# Prefoldin subunit alpha and a 64-residue minibinder: questions on the interface

The surface covered here is built mainly from two helices of prefoldin subunit alpha, one near the start of the chain and one near its end. Leucines, a phenylalanine and a tyrosine give it a greasy middle, while acidic, basic and amide side chains surround that middle. The binder lays two helices and a leading loop across it.

Target sequence: MSEDNIAFLQSLYKYLLDEYNRLNLLKSDLERSIETLKALSKSSEENIGPLILPISTFISLFVEAAKAREVLVLMGGNVYAKMGPEEALKQMKERLEEVNEGIREVSNNLAKVQIELENAQRMVRRAR

Starting binder sequence: MFSSFLDDEGFIRFIAKIFLSIEERLERHEEDGESGDPEEAKALLKLWLKMKKMLKRMMKERRR

Predicted starting complex, target first:
């Protein structure tokens, strides 16, 4: 009974920790996307380069100069939307805010589960 | 102070919220079909079942 409660809380903690780590990786990816889009918007003169564009593990393109008028934004389910850098930037910032809210929520949940896990462990040590 | 989380209404609501979040993730895994990670789906289902059992226990304890 008490050991089942501890095992449950440990499983829950692991789940939340994994989610926290996933959200932080997503946050980093969004932040890099935002920085790239800012650079594309700043270079509205349509001359960016040189670039290295990865195609696969084995091959990357070397592009001396490029005009980046539109980007492909992943919408989900392997579906992409083509849009300008300004609209893409707005969408990435909105996603970043959603991710930041998720991180705050998971952090709060981790703290709550940690407290309950400590309480449950204390009860087992005191039980006779 | 000793605290049993099984009869704490605030903690029950917290667990129910996480339970619903896991259900949403399981639904997304079904929509992804074969492209989803089968080991992740298995782990999520195991946790979902543990949480369902725990919520059932918590509701039973509150009736006392």
């Amino acid at each position: 009974m008490s050991e089942d409660n501890i095992a449950f809380l440990q499983s829950l903690y692991k789940y939340l920790l994994d989610e926290y780590n996933r959200l932080n990786l997503l946050k980093s990816d969004l932040e890099r996307s935002i920085e790239t889009l800012k650079a594309l918007s700043k270079s509205s003169e349509e001359n960016i380069g040189p670039l290295i564009l990865p195609i696969s593990t084995f091959i990357s393109l070397f592009v001396e100069a490029a005009k980046a008028r539109e980007v492909l934004v992943l919408m989900g389910g392997n579906v992409y939307a083509k849009m300008g850098p300004e609209e893409a930037l707005k969408q990435m910032k909105e996603r970043l805010e959603e991710v930041n809210e998720g991180i705050r929520e998971v952090s709060n949940n981790l703290a709550k589960v940690q407290i309950e896990l400590e309480n449950a462990q204390r009860m087992v040590r005191r039980a006779r | 102070m000793f605290s049993s989380f099984l009869d704490d209404e605030g903690f029950i609501r917290f667990i129910a919220k996480i339970f619903l979040s896991i259900e949403e993730r399981l639904e997304r895994h079904e929509e992804d079909g074969e492209s989803g990670d089968p080991e992740e789906a298995k782990a999520l289902l195991k946790l979902w079942l543990k949480m369902k059992k725990m919520l059932k226990r918590m509701m039973k304890e509150r009736r006392r």

On the target, Phe8, Leu9, Leu12, Tyr15 and Leu16 form much of the greasy strip, with Glu105, Asn109, Lys112, Val113 and Glu116 on the later helix beside it. The starting binder covers these with Phe5 from its loop, Phe11, Phe14, Ile15, Ile18 and Ile22 from its first helix, and Leu47, Met51 and Met54 from its second.

All structures here are computed, and so is the direction of every change in binding; no measurement has confirmed them. Each mutant changes the working design, which is the best one so far.

## 1. Phe2Met

Phe2 sits in the binder's leading loop, where it makes only marginal contact with the target's Met123. Is the Phe2Met mutant an improvement over the working design for binding the target?

No, it is predicted to be on par, and the working design stays as it was. Met2 makes the same slight contact with Met123. One greasy side chain probably replaces another at little cost at this lightly used edge.

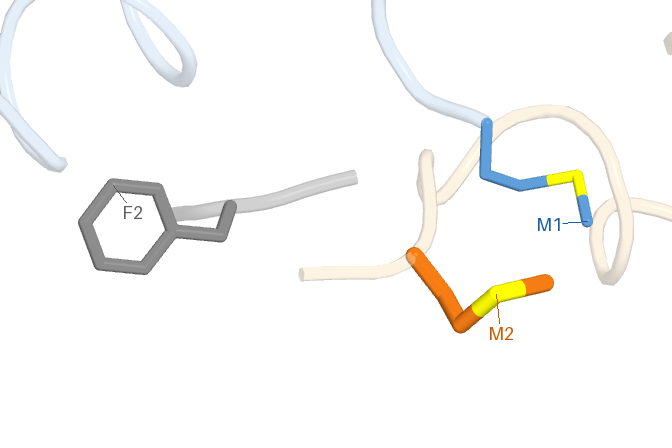
Phe2Met in close-up, with the old binder laid onto the new pose: old side chain gray, new one orange, target residue Met1 blue. Here and below, any dashes link polar atoms that lie close in one sampled model; the text goes by what most predictions agree on, which may be fewer bonds.

## 2. Phe11Asp

Phe11, on the binder's first helix, rests against the target's Leu9 and Glu116. True or false: Phe11Asp would cost the binder some of its binding to the target.

True; binding is predicted to weaken, and the substitution is not kept. The model gives no reliable placement for Asp11, so its contacts can't be read. A likely reason is that aspartate gives up the greasy surface that suits Leu9 and brings a negative charge towards Glu116, which is also negative.

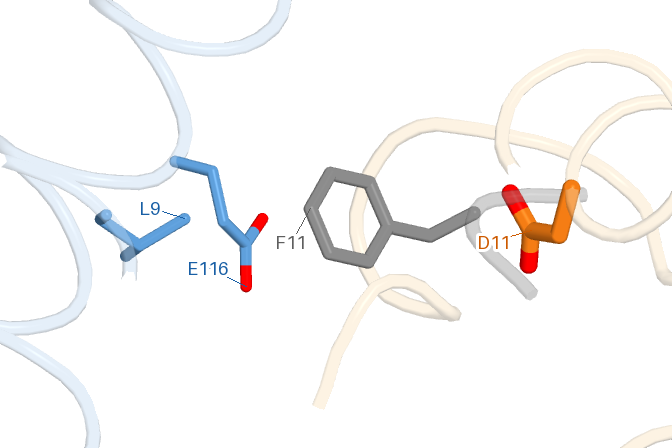
Close-up of Phe11Asp with the target's Leu9 and Glu116.

## 3. Ser21Ala

Ser21, on the first helix, only grazes the target's Tyr15. Does binding survive Ser21Ala intact?

Yes, intact, according to the prediction, though with no gain, so the working design is unchanged. Ala21 has no lasting contact with the target. The serine hydroxyl was probably contributing little, and alanine is just as small.

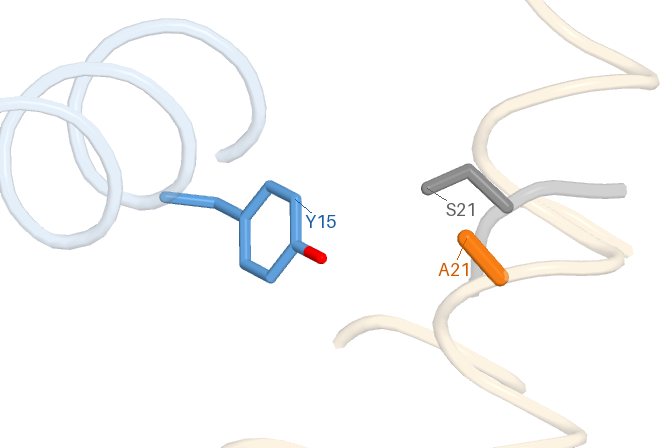
Close-up of Ser21Ala with the target's Tyr15.

## 4. Arg57Asn

Arg57, on the binder's second helix, lies against the target's Met1 and hydrogen-bonds to Asn5. Is it correct to say that the Arg57Asn mutant outperforms the working design in binding the target?

Incorrect; it is predicted to underperform, and arginine stays. Where Asn57 settles is uncertain in the model. Asparagine is shorter and uncharged, so it probably can't replace arginine's long reach across this edge.

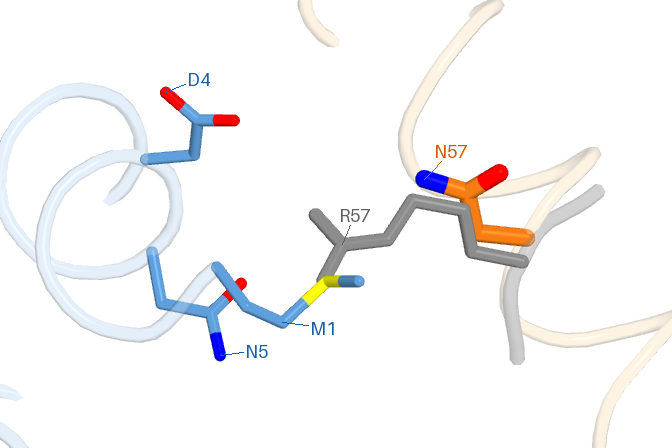
Close-up of Arg57Asn with the target's Met1, Asp4 and Asn5.

## 5. Ser21Met

Back to Ser21, with its light touch on the target's Tyr15, and this time a much longer side chain. Real talk, is Ser21Met bad news for binding?

Yes, binding is predicted to suffer, and serine is retained. The pose of Met21 is too unsure to show what goes wrong. Since small alanine is tolerated here, the added bulk is the likelier problem.

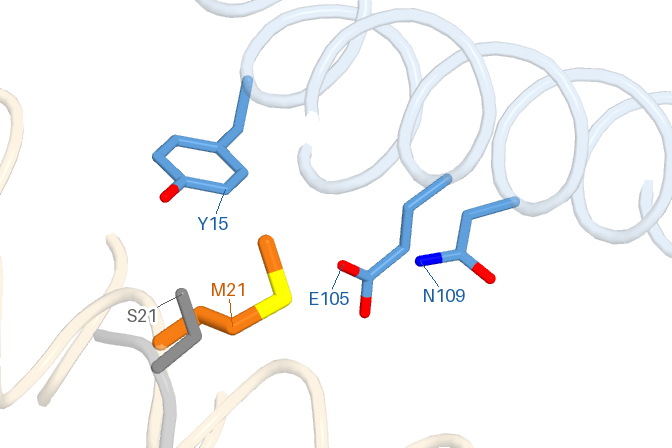
Close-up of Ser21Met with the target's Tyr15, Glu105 and Asn109.

## 6. Leu47Ala

Leu47, on the second helix, packs against the target's Ser11 and Tyr15. Label the Leu47Ala mutant as gain, loss or neutral with respect to binding.

Loss, by prediction, so leucine remains in the working design. The model does not place Ala47 dependably. Alanine keeps the greasy character but little of the size, which probably leaves Tyr15 less well covered.

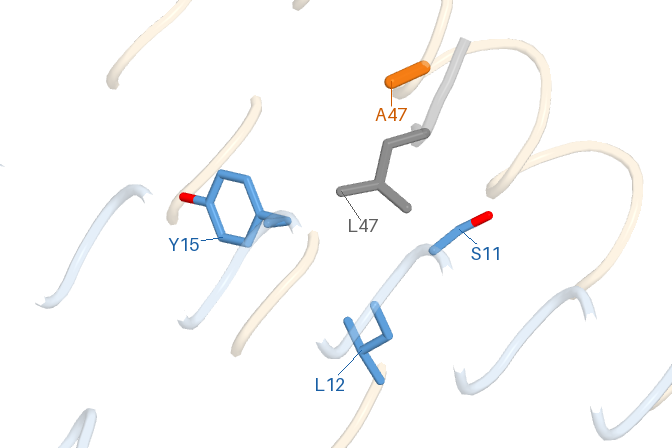
Close-up of Leu47Ala with the target's Ser11, Leu12 and Tyr15.

## 7. Ile15Leu

Ile15, on the first helix, presses on the target's Phe8. Is the Ile15Leu mutant an improvement over the working design?

No, the two are predicted to bind about equally, and isoleucine is kept. Leu15 still covers Phe8, and the binder's Phe2 picks up a contact with the target's Asn5. The two side chains are equally greasy and equal in size, which probably explains the even result.

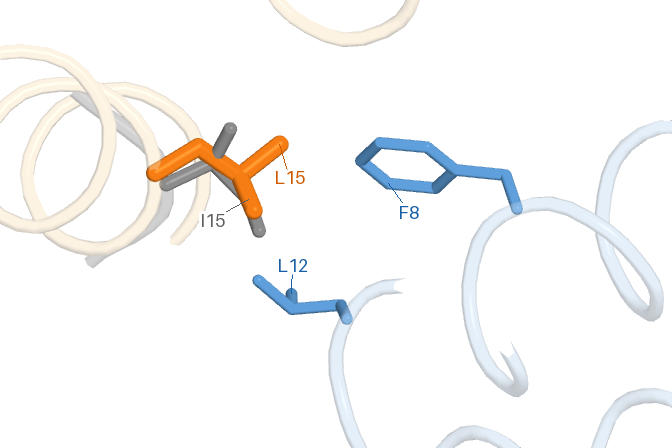
Close-up of Ile15Leu with the target's Phe8 and Leu12.

## 8. Ile18Glu

Ile18 sits mid-helix against the target's Leu12, Tyr15 and Leu16. True or false: Ile18Glu would cost the binder some of its binding.

True; a loss is predicted, and the substitution is dropped. No dependable position emerges for Glu18. A charged side chain is poorly suited to such greasy surroundings, where it would probably give up favorable contact with water and get little in return.

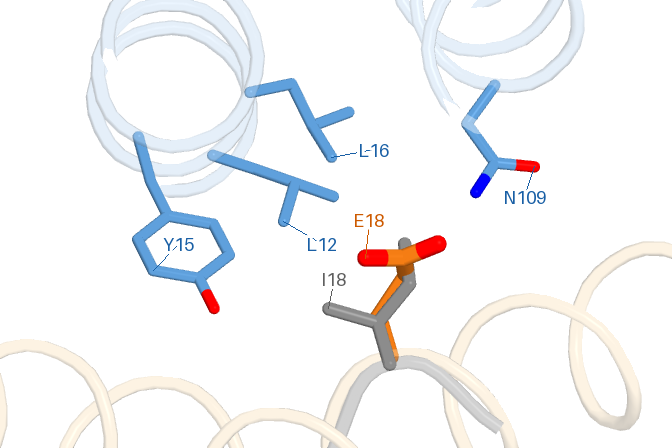
Ile18Glu laid onto the earlier design's pose, with the target's Leu12, Tyr15, Leu16 and Asn109.

## 9. Phe14Tyr

Phe14 packs on the target's Asn109, Lys112 and Val113. Tyrosine would keep the ring and add one hydroxyl. Does binding survive Phe14Tyr intact?

No, it is predicted to weaken, and phenylalanine stays for now. The modelled position of Tyr14 is not trustworthy, so the contacts don't explain the loss. The extra polar group may simply be hard to accommodate here.

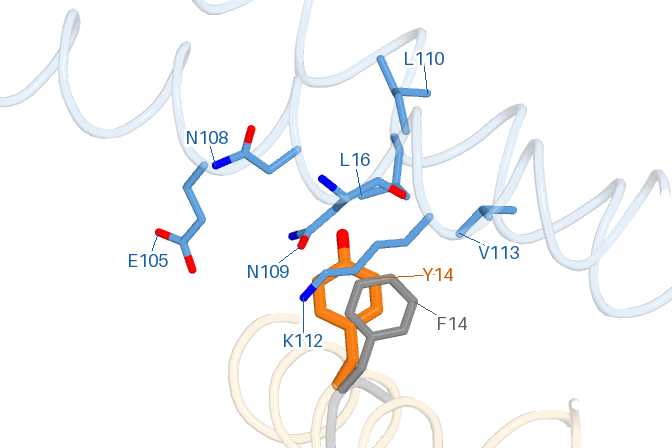
Phe14Tyr laid onto the earlier design's pose, with the target's Leu16, Glu105, Asn108, Asn109, Leu110, Lys112 and Val113.

## 10. Leu47Phe

Leu47 still lies against the target's Ser11 and Tyr15; here it becomes larger and aromatic. Is it correct to say that the Leu47Phe mutant outperforms the working design?

Correct; it is predicted to bind better, and it becomes the new working design. Phe47 touches the same two residues. Elsewhere, the binder's Ser4 gains a hydrogen bond to Asn5, Phe19 reaches Phe8 and Met51 reaches Ser11, while Lys50 and Arg57 lose their hydrogen bonds to Ser11 and Asn5. The broader aromatic side chain probably covers Tyr15 more fully.

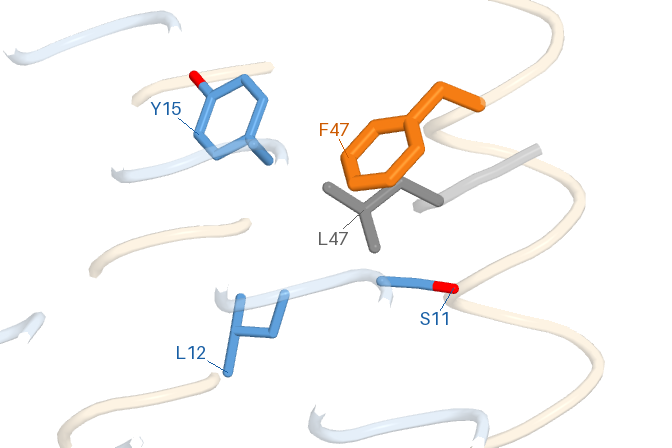
Close-up of Leu47Phe with the target's Ser11, Leu12 and Tyr15.

## 11. Phe11Tyr

In the new working design, Phe11 packs on the target's Leu9, Lys112, Val113 and Glu116. Real talk, is Phe11Tyr bad news for binding?

Yes, binding is predicted to drop, and Phe11 is kept. Tyr11 hydrogen-bonds to Asn5 instead of packing as before. The binder's Ser4 loses its own bond to Asn5, and Phe5 lets go of Asn5 and Phe8. One new polar contact probably doesn't repay the packing given up.

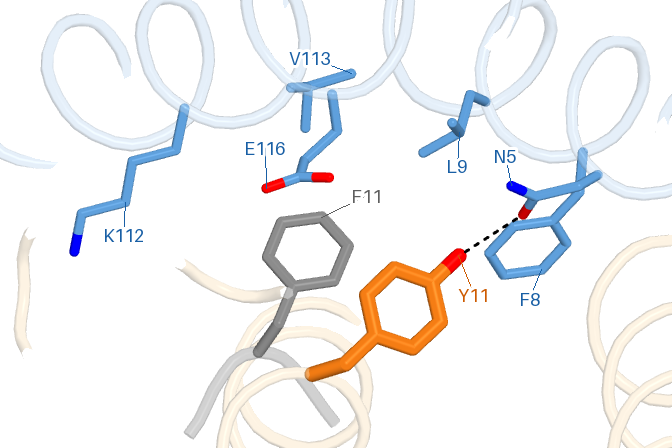
Close-up of Phe11Tyr with the target's Asn5, Phe8, Leu9, Lys112, Val113 and Glu116.

## 12. Asp8Leu

Asp8, in the binder's loop, sits close to the target's Glu116, negative beside negative. Label the Asp8Leu mutant as gain, loss or neutral.

Loss, and a large one by prediction, so aspartate stays. Removing a repulsion might have been expected to help. Leu8 has no reliable modelled placement, and the contacts give no explanation for the result.

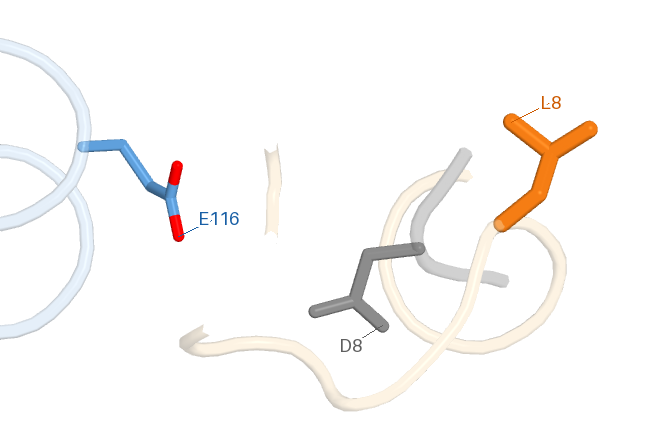
Close-up of Asp8Leu with the target's Glu116.

## 13. Arg64Gln

Arg64 is the binder's last residue and has no lasting contact with the target. Is the Arg64Gln mutant an improvement over the working design?

No, it is predicted to be a large step backward, and arginine is retained. Gln64 isn't placed with confidence either. The substitution removes a positive charge, but nothing in the contacts shows why that should matter so much.

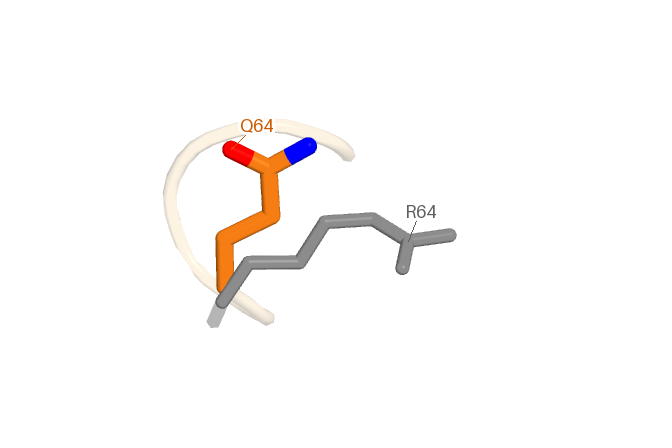
Close-up of Arg64Gln, with no target residue close enough to be drawn.

## 14. Phe5Lys

Phe5, in the loop, packs on the target's Asn5, Phe8, Leu9 and Glu116. True or false: Phe5Lys would cost the binder some of its binding.

True; the predicted loss is large, and phenylalanine stays. Lys5 finds no stable partner, not even the oppositely charged Glu116. The binder's Ser4 loses its bond to Asn5, Phe11 comes off Lys112, and Asp8 is no longer near Glu116. Lysine probably can't supply the greasy contact that Phe8 and Leu9 favor.

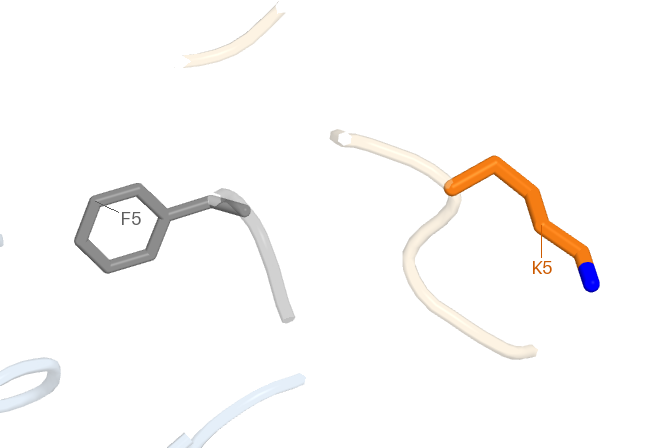
Close-up of Phe5Lys, with the old binder laid onto the new pose and no target residue close enough to be drawn.

## 15. Arg25Thr

Arg25, on the first helix, hydrogen-bonds to the target's Tyr15 and forms a salt bridge with Glu19, but it also sits near the like-charged Arg22. Does binding survive Arg25Thr intact?

Yes, it is predicted to hold steady, with no gain to carry forward. Thr25 makes no lasting contact. The attraction to Glu19 was perhaps largely offset by the nearby Arg22.

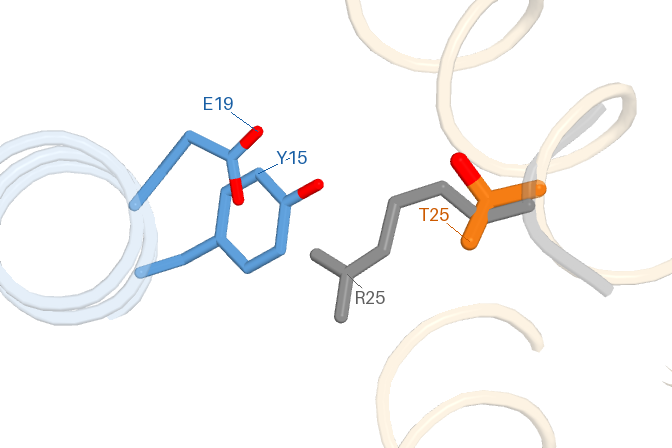
Close-up of Arg25Thr with the target's Tyr15 and Glu19.

## 16. Phe14Met

Phe14 now packs on the target's Asn109 and Val113. Methionine would swap its ring for a slimmer, flexible chain. Is it correct to say that the Phe14Met mutant outperforms the working design?

Correct; it is predicted to bind far better, and it becomes the working design. Met14 keeps Asn109 and touches Lys112 in place of Val113. That is a modest change in contacts for so large a gain. A flexible greasy chain may fit here more easily than a rigid ring.

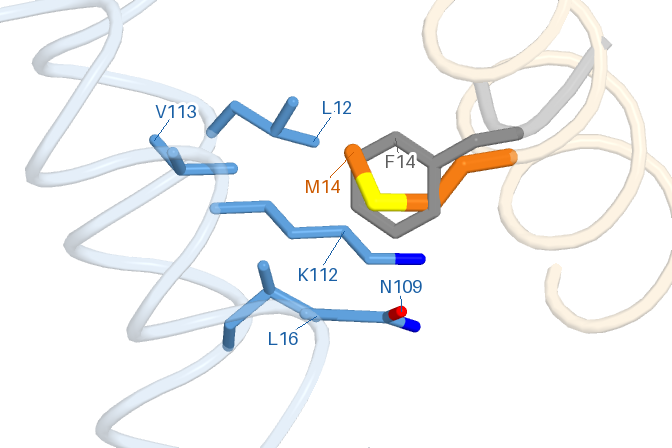
Close-up of Phe14Met with the target's Leu12, Leu16, Asn109, Lys112 and Val113.

## 17. Lys17Arg

Lys17, on the first helix, forms a salt bridge with the target's Glu105. Real talk, is Lys17Arg bad news for binding?

No, it's neutral news: predicted binding is about the same, and lysine stays. Arg17 makes the same salt bridge. Both side chains are long and positive, so either probably satisfies Glu105.

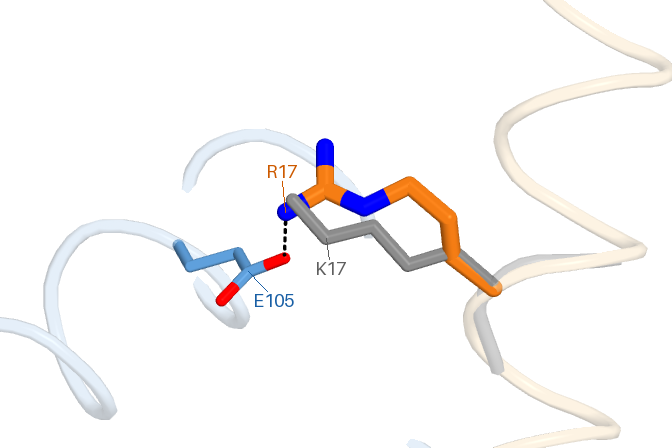
Close-up of Lys17Arg with the target's Glu105.

## What this target wants from a binder

The best design overall is the starting binder with Phe14Met + Leu47Phe, and it is predicted to bind far better than the start.

Final binder sequence: MFSSFLDDEGFIRMIAKIFLSIEERLERHEEDGESGDPEEAKALLKFWLKMKKMLKRMMKERRR

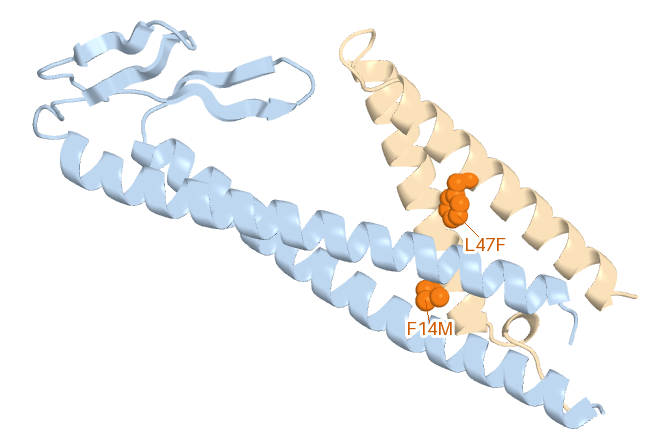
The whole final complex, target pale blue and binder pale orange, with the side chains that differ from the start as orange spheres.

The predictions favor a greasy core. Phe5 and Phe11 should stay phenylalanine: lysine fails at the first, and both aspartate and tyrosine fail at the second. Position 18 needs a greasy side chain against Leu12, Tyr15 and Leu16, not a charge. Position 15 accepts isoleucine or leucine over Phe8. At position 47 size matters, with phenylalanine favored over leucine and leucine over alanine. Position 14 favors flexible methionine over phenylalanine, and tyrosine does worse still.

Around that core, position 17 wants a long positive side chain for Glu105. Arg57 is worth keeping; in the final model it pairs with Asp4, though only asparagine was tried in its place, and only in the starting design. Arg25 seems dispensable despite its salt bridge. Position 21 should stay small, and position 2 tolerates either greasy residue tried.

The predictions also advise leaving Asp8 and Arg64 alone, for reasons the contacts do not reveal. Ile22, Met51 and Met54 pack on the target as well, but they were never varied, so their importance is only presumed.